# Reshaping an antibody interface with a bacterial HipA-like domain

## The starting design

The starting design was an antibody Fv that sat across the strands and loops of a bacterial HipA N-terminal subdomain 1 domain-containing protein. All structures and outcomes here were computed rather than measured, with each change judged by how a structure prediction rated the interface. Residues are numbered sequentially along each chain.

Target sequence: MTRAKVYFKNTLAGHLTKEDKQFSFTYNTDYLEQQNAVPISLTLPLSSEPIISKKLHPFFAHLIPEGWLFDLNAQSLKIDAKDEFAMLLATGKECVGAVSVMPDDEETA

Starting design: VH: EVQLVESGGGLVQPGGSLRLSCAASGFTIRDYEMHWVRQAPGKGLEWVAYIDAYDGSTSYADSVKGRFTISADTSKNTAYLQMNSLRAEDTAVYYCAREPAEELIALDYWGQGTLVTVSS VL: DIQMTQSPSSLSASVGDRVTITCRASQSIVDVLAWYQQKPGKAPKLLIYSATNLQSGVPSRFSGSRSGTDFTLTISSLQPEDFATYYCQQLLKKPYTFGQGTKVEIK

In silico complex, binder last:
Amino acid sequence: MTRAKVYFKNTLAGHLTKEDKQFSFTYNTDYLEQQNAVPISLTLPLSSEPIISKKLHPFFAHLIPEGWLFDLNAQSLKIDAKDEFAMLLATGKECVGAVSVMPDDEETA
Amino acid sequence: EVQLVESGGGLVQPGGSLRLSCAASGFTIRDYEMHWVRQAPGKGLEWVAYIDAYDGSTSYADSVKGRFTISADTSKNTAYLQMNSLRAEDTAVYYCAREPAEELIALDYWGQGTLVTVSS
Amino acid sequence: DIQMTQSPSSLSASVGDRVTITCRASQSIVDVLAWYQQKPGKAPKLLIYSATNLQSGVPSRFSGSRSGTDFTLTISSLQPEDFATYYCQQLLKKPYTFGQGTKVEIK
């Protein structure tokens, strides 16, 4: 199991997990209880339940480099070309916009 | 055209062994998780095992753990189920089925099944 | 293990009837549930995945819904070719258990 912290405007919004060939995103309870809480994406609606998918959710997949930039980063960082999650963890701290993704210290990233 | 063709079923005595094959065509099993599901005569479906043909990871139902081994040979585009120490309660039609690695979470295509009968 | 309980075990209905089959999970499976149709002597066929999504090539009279841990397969207007046994399956956690099945007989 590999786990990442997902921040929205520097607030911890939830966790993104890969386990057993499935991806899971779960909002933190504290985030959901904010007055006027907003989803980090319209495709990731506010819910106390995990959002489950077989592949990295498109919102997160769009945060990683594409095309030749993906290939350049994969080569220089020695990341498997098929491992979008590893790429997200390696590049996600500097993502454009209000969202950042960081490895969870309690799990190996 | 997607096809899954099971073979290797038959009559076997208790304690015996059989090896089932699931030959795939129309897709590459490397991009799928391959499952075995069995159905005893007149009964419902029972999940047996799966293999991710890409990395070789496997899982088994408790009822068959330690006796059955699932494997895949991507060069032959075939999955296998080695069944050892067979018991009367293993009598069933054995289906192979595929699960897409990325698009959806379900068994989207099934073979026709092969009958295994365990009887003295 | 997650147990999947289907109801009813069997039913009889007429062509054109609306048929509902339910499946209850013993714990949360989110929406990771599939519905299959199996005709006598044939392999199962996928109808619905992720609780509500219609598989390609499946007639639109089939639909799926979810309320908590309760899942429903609905056939809006039963056709003669819908005589079959229907199974739910959860695929969230190993072992990937099936319901016991619901046999639909057409009068």

The heavy chain met the target's lysines mostly with acids. Heavy D52 and D55 formed salt bridges with target K21, and heavy E33 and E99 with target K54. Heavy I105, E102 and Y54 packed against target K54, K55 and K82, respectively, while heavy R30 lay near the like-charged K82. Light V30 and V32 covered target I52, light R66 and K94 paired with target E49 and D20, and the backbone of light L91 hydrogen-bonded to target Q22.

Each variant was compared with the parent, meaning the best design up to that point. Swaps came in groups, so an outcome belonged to the whole group.

## The light-chain edge and the lysine contacts

Heavy P100L + light V32S + light L92M was predicted to impair binding. In the parent, light V32 rested on target I52, light L92 grazed target Q22 and I52, and heavy P100 grazed target K54. The variant could not be placed reliably, so its contacts were unknown. A small polar serine may have covered I52 poorly, and losing proline may have loosened CDR-H3.

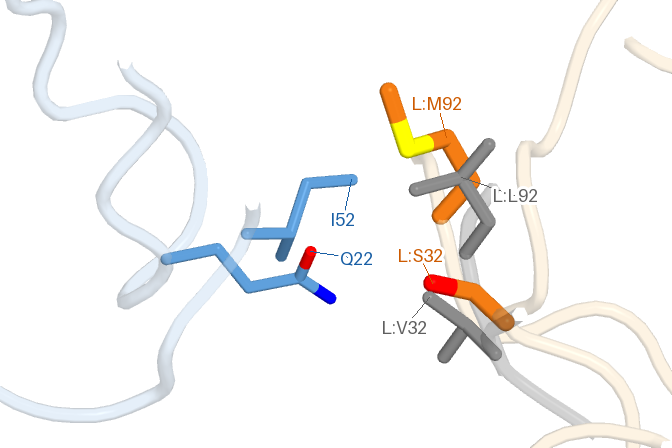
Light L92M and V32S near target Q22 and I52, with old side chains in gray, new ones in orange and target residues in blue. Here and below, any dashes link polar atoms that lie close in one sampled model; the text counts only contacts that most of the models share.

With heavy D55S + heavy A101V + light V30I, computed binding went down. Serine could not replace the salt bridge from heavy D55 to target K21. The other swaps added bulk at heavy 101, beside target K54, and at light 30, against target P50 and I52. No dependable pose emerged to show which change mattered.

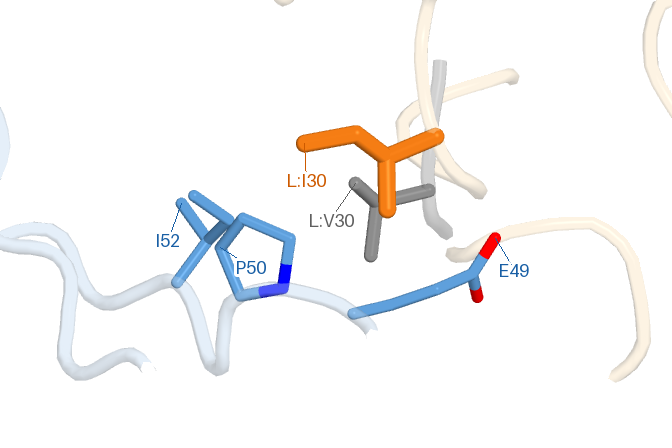
Light V30I beside target E49, P50 and I52.

Heavy E99R + light S28F + light V30I was expected to be a weaker binder. Its placement was uncertain, but arginine had replaced an acid paired with target K54, making repulsion a plausible cause. Light S28 had made no lasting contact, and light V30I again enlarged the residue over target P50 and I52.

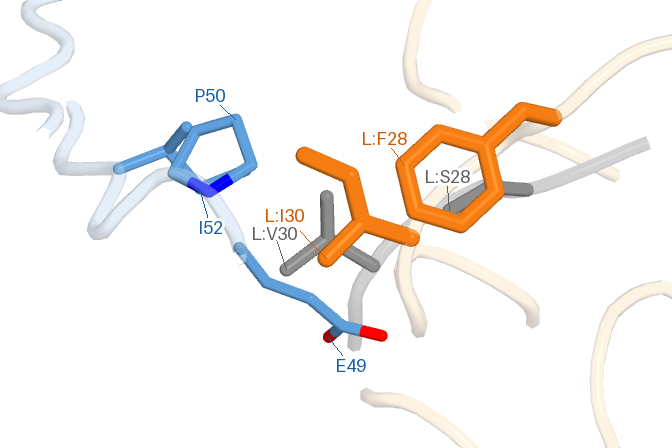
Light V30I and S28F with target E49, P50 and I52.

Heavy E33D + D52E + E99K was much less likely to bind, by the model, and no clear pose was found. All three positions had formed salt bridges: heavy 33 and 99 with target K54, and heavy 52 with target K21. Two acids changed length and the third became a base. Charge reversal at heavy 99 was again suspect, though not isolated.

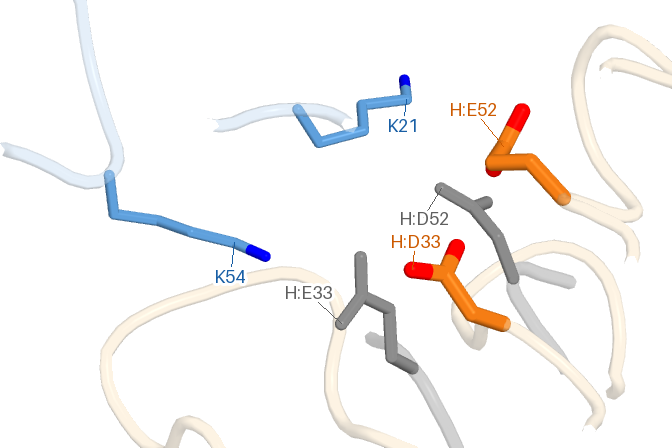
Heavy D52E and E33D near target K21 and K54.

Heavy D55Y + heavy I105L + light V30A was predicted to be harmful. It removed an acid paired with target K21, altered the branching of the side chain against target K54, and shrank the one over target P50 and I52. Poorer packing may have contributed, but the pose was too doubtful to tell.

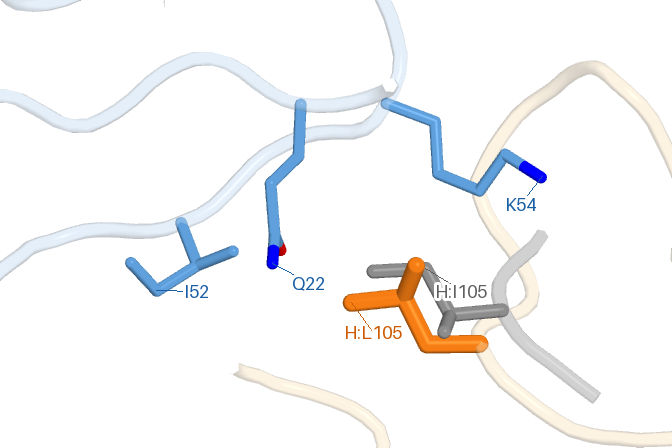
Heavy I105L with target Q22, I52 and K54.

Computed binding fell with heavy R30S + D55Y + E102P. Serine removed a positive charge near target K82, ordinarily a favorable change. However, the heavy 55 salt bridge to target K21 was also removed, and a backbone-restricting proline replaced the glutamate lying on target K55. This variant had no reliable placement either, and the starting design remained the parent.

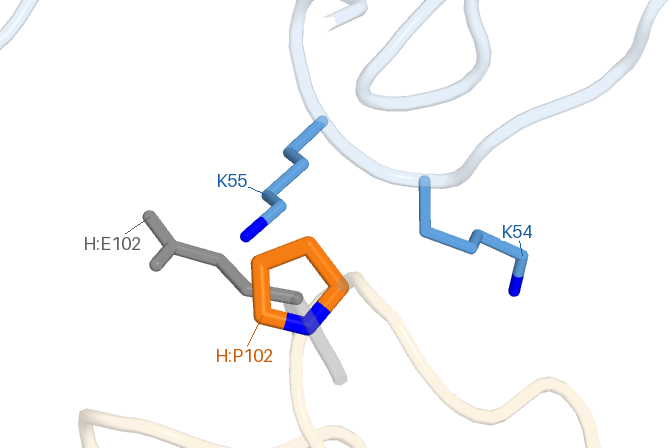
Heavy E102P beside target K54 and K55.

## CDR-H3 along the target backbone

Heavy G56D + E102D + I105Y was predicted to improve binding and became the parent. Heavy Y105 kept the packing on target K54 and added a hydrogen bond to its backbone, which an isoleucine side chain cannot make. Heavy D102 traded packing on target K55 for a hydrogen bond from its own backbone to K54. Heavy E103 now lay against target S53 and K54 and bonded to the K54 backbone, while heavy D56 made no steady contact.

This closer fit of CDR-H3 apparently outweighed losing the heavy E33 salt bridge to target K54 and the packing of light V30 and V32 on target I52.

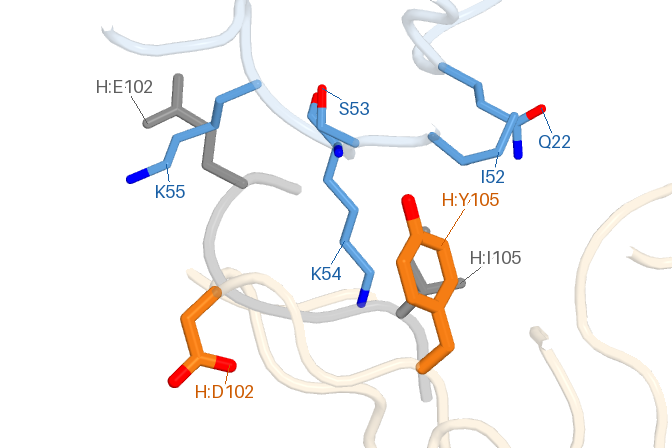
Heavy I105Y and E102D with target Q22, I52, S53, K54 and K55.

Heavy Y54R + D102E + Y105F left computed binding about the same, and the parent was kept. Heavy R54 gave up tyrosine's hydrogen bond to target K82 and sat near the like-charged target K21. Heavy E102 only brushed target K54 and K55, and heavy E103 lost its contacts with target S53 and K54. Heavy F105, lacking a hydroxyl, lost its hydrogen bond but spread across target Q22, I52, S53 and K54. That broader packing, with light V30 back on I52, may have offset the losses.

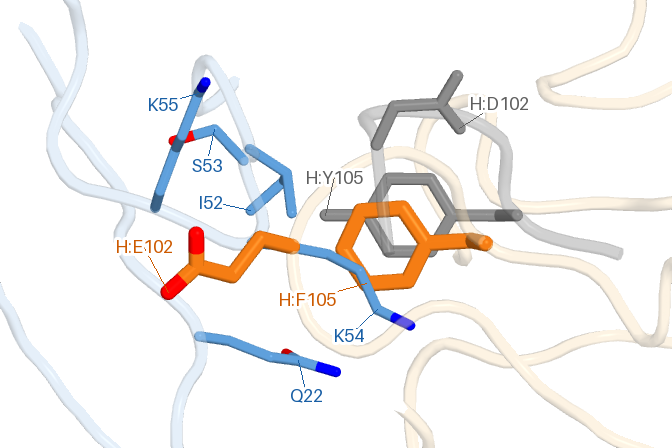
Heavy Y105F and D102E with target Q22, I52, S53, K54 and K55.

Heavy Y54H + D102N + L104S was less likely to bind, by the model. Heavy N102 preserved the backbone hydrogen bond to target K54, but heavy S104 lost the one leucine had made. Heavy H54 no longer reached target K82, and heavy E103 released the backbone of target K55. Renewed packing of light V30 on target I52 apparently did not compensate.

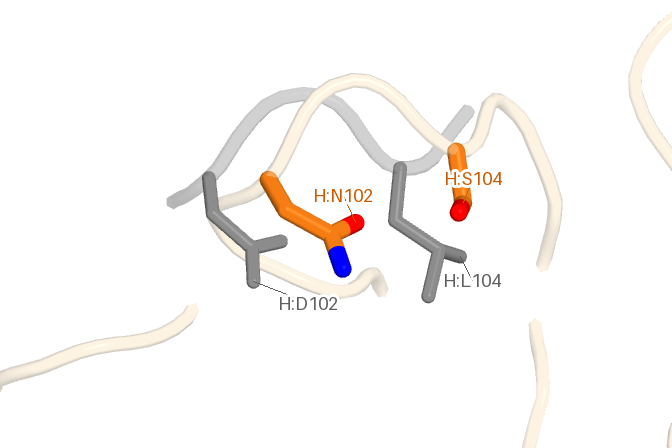
Heavy D102N and L104S, with no target residue near enough to be drawn.

## CDR-H2, CDR-L3 and their neighbors

Computed binding went up with heavy D55Y + heavy S57E + light K94L, which became the new parent. Heavy Y55 exchanged the salt bridge with target K21 for packing on target K82. Heavy E57 lost serine's hydrogen bond to K21, but that lysine gained a salt bridge from heavy E33 and packing from heavy Y50. Light L94 packed against target D20 in place of a salt bridge. Light V30 regained target I52, while light L92 lost a backbone hydrogen bond to target Q22.

Heavy D55Y had already appeared in two variants predicted to be weaker, so its value could not be read apart from the accompanying swaps and the parent.

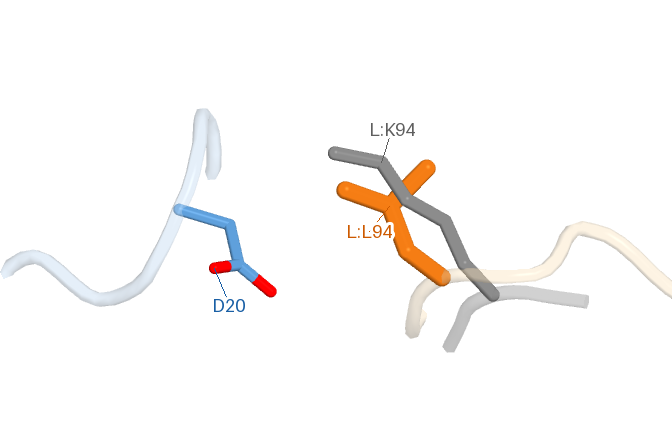
Light K94L next to target D20.

Heavy D102Q + heavy Y105N + light L94Y was expected to be a weaker binder. Light Y94 added a backbone hydrogen bond to target D20, heavy E33 paired with target K54 again, and light V32 returned to target I52. Heavy N105 kept tyrosine's hydrogen bond to target Q22 but not the one to the K54 backbone. Heavy Q102 shifted from bonding with K54 to packing on target K55, and heavy E103 withdrew from target S53 and K54. The looser CDR-H3 probably cost more than the gains supplied.

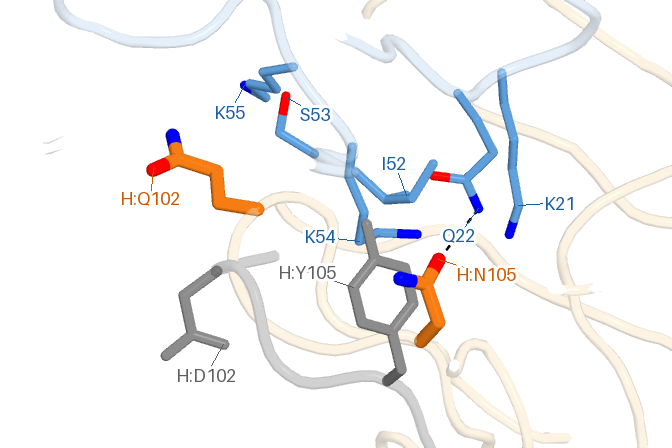
Heavy Y105N and D102Q with target K21, Q22, I52, S53, K54 and K55.

Heavy Y54R + heavy D102L + light L92T was predicted to impair binding severely, leaving no trustworthy pose. In the parent, the backbones of heavy Y54 and D102 had bonded to target K82 and K54, respectively, and light L92 had packed on target I52. Heavy Y54R had been tolerated in another combination, which cast some suspicion on the nonpolar leucine among lysines or the reduced cover for I52.

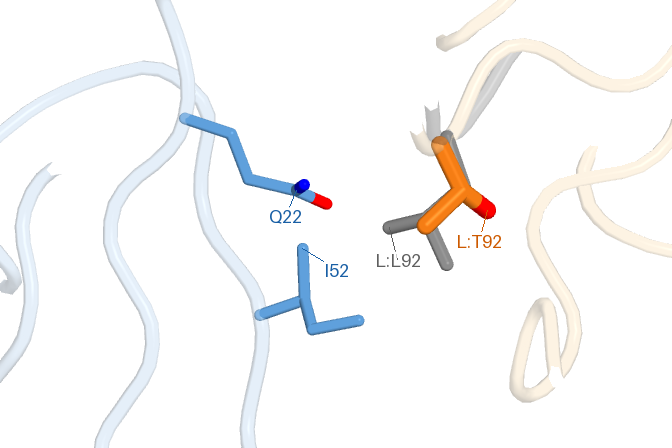
Light L92T beside target Q22 and I52.

## The loops around target K54 and K55

Computed binding dropped sharply with heavy E103G + heavy Y105L + light L92I, and the model found no convincing placement. Glycine removed the side chain that had bonded to the backbone of target K54 and K55, and probably made the loop more flexible. Leucine could not reproduce the hydrogen bonds of heavy Y105 to target Q22 and K54. Light L92I reshaped the residue against target I52.

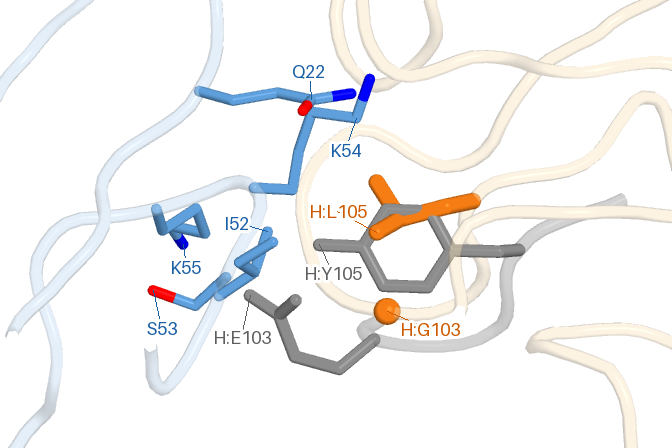
Heavy Y105L and E103G with target Q22, I52, S53, K54 and K55.

Heavy Y55D + P100H + D102E was expected to be a much weaker binder. Heavy D55 left target K82 and recovered its salt bridge with target K21, while heavy E33 switched from K21 to target K54. Heavy 100 and 102 both lost backbone hydrogen bonds to K54, with E102 resting on target K55 instead. Heavy E103 lost its packing on target S53 and its bond to K54, although heavy Y105 gained contacts with target I52 and S53. Salt bridges, it seemed, could not substitute for the fit of CDR-H3.

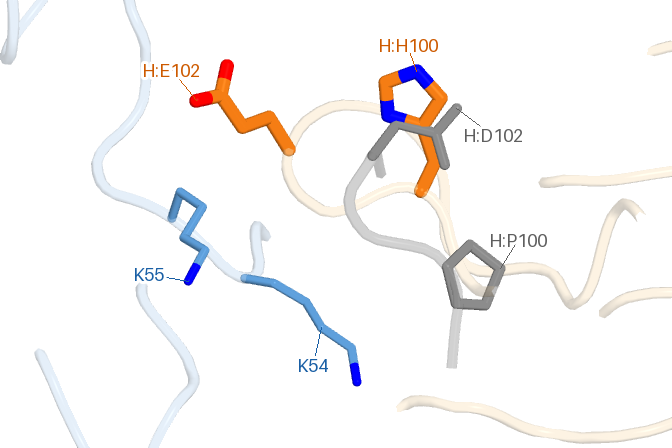
Heavy D102E and P100H near target K54 and K55.

Heavy P100N + E103Q + L104D was predicted to be very harmful, and its pose was unresolved. Heavy P100 and L104 had bonded to target K54 through their backbones, and heavy E103 had bonded to the backbone of target K54 and K55. Side chains influence backbone shape, so replacing all three may have disturbed the loop that presented these groups.

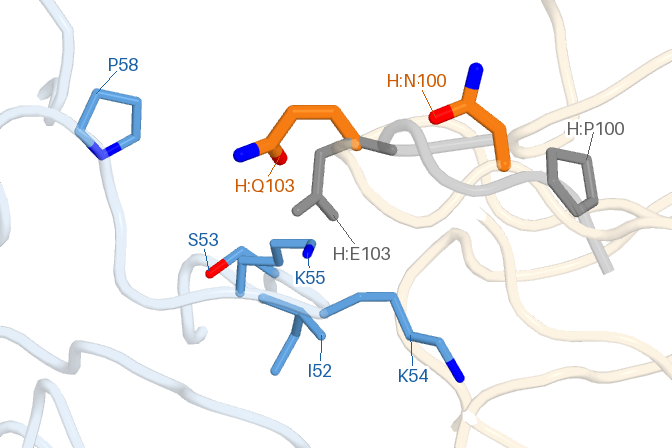
Heavy E103Q and P100N with target I52, S53, K54, K55 and P58.

Heavy D52F + heavy E103P + light Y96L was expected to be a stronger binder and was carried forward. Heavy D52 had ceased to make steady contact, whereas F52 packed on target K54 and K55, whose long hydrocarbon stems suit an aromatic ring. Light L96 packed on target K21, where tyrosine had only skimmed target Q22. Heavy E33 and Y54 gained packing on K54 and K55, respectively, and the backbone of heavy A53 bonded to target K82.

Heavy P103 gave up all of glutamate's contacts, and heavy Y105 lost its bond to the target K54 backbone. Heavy D102 lost the bond from its own backbone, but its side chain now engaged the backbone of target K54 and K55, much as E103 had. Proline may have shaped the loop for this handover in a way that glycine and glutamine had not, though no variant isolated it.

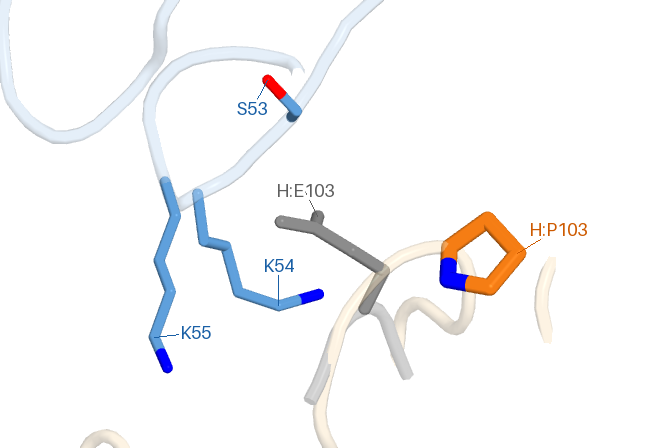
Heavy E103P beside target S53, K54 and K55.

## The resulting complex

This last variant was the best overall, with a confidently modelled interface and far stronger predicted binding than the start. It carried heavy D52F + D55Y + G56D + S57E + E102D + E103P + I105Y and light K94L + Y96L.

Final design: VH: EVQLVESGGGLVQPGGSLRLSCAASGFTIRDYEMHWVRQAPGKGLEWVAYIFAYYDETSYADSVKGRFTISADTSKNTAYLQMNSLRAEDTAVYYCAREPADPLYALDYWGQGTLVTVSS VL: DIQMTQSPSSLSASVGDRVTITCRASQSIVDVLAWYQQKPGKAPKLLIYSATNLQSGVPSRFSGSRSGTDFTLTISSLQPEDFATYYCQQLLKLPLTFGQGTKVEIK

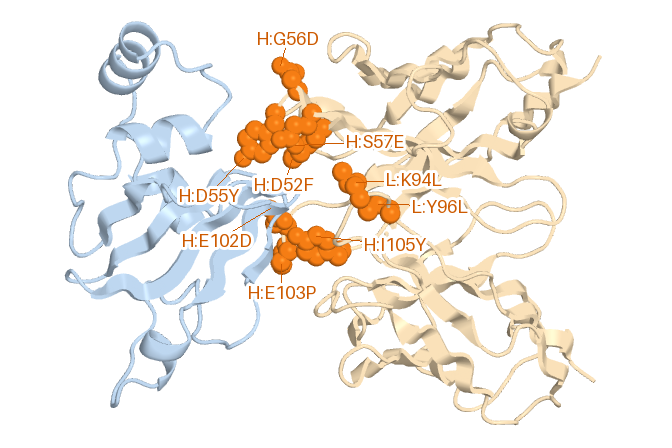
The whole final complex, with the target in pale blue, the binder in pale orange and side chains that differ from the start as orange spheres.

## What this target wants from a binder

The predictions favored meeting the target's lysines with acids for their charged tips and nonpolar surfaces for their stems. Heavy E33 and E99 paired with target K21, and heavy E99 and D102 with target K54. Heavy D56 and E57, which contributed little contact when introduced, ended up paired with target K82 and K18. Heavy Y50 and light L96 covered K21, while heavy F52, Y54 and Y55 packed around target K54 and K55. Heavy Y55 also lay on target F23 and hydrogen-bonded to target E84 and the L56 backbone.

They also favored a CDR-H3 fitted closely to target I52 through K55, with prolines at heavy 100 and 103, a short acid at 102, leucine at 104 and an aromatic ring at 105. At the edge, they favored keeping nonpolar light V30, L92 and L94 against target P50, I52 and D20, and basic light R66 and K93 opposite target E49 and E19.

Changes to avoid, each seen only in combination, were a positive charge at heavy 99, replacement of heavy P100 or L104, and loss of the aromatic ring at heavy 105.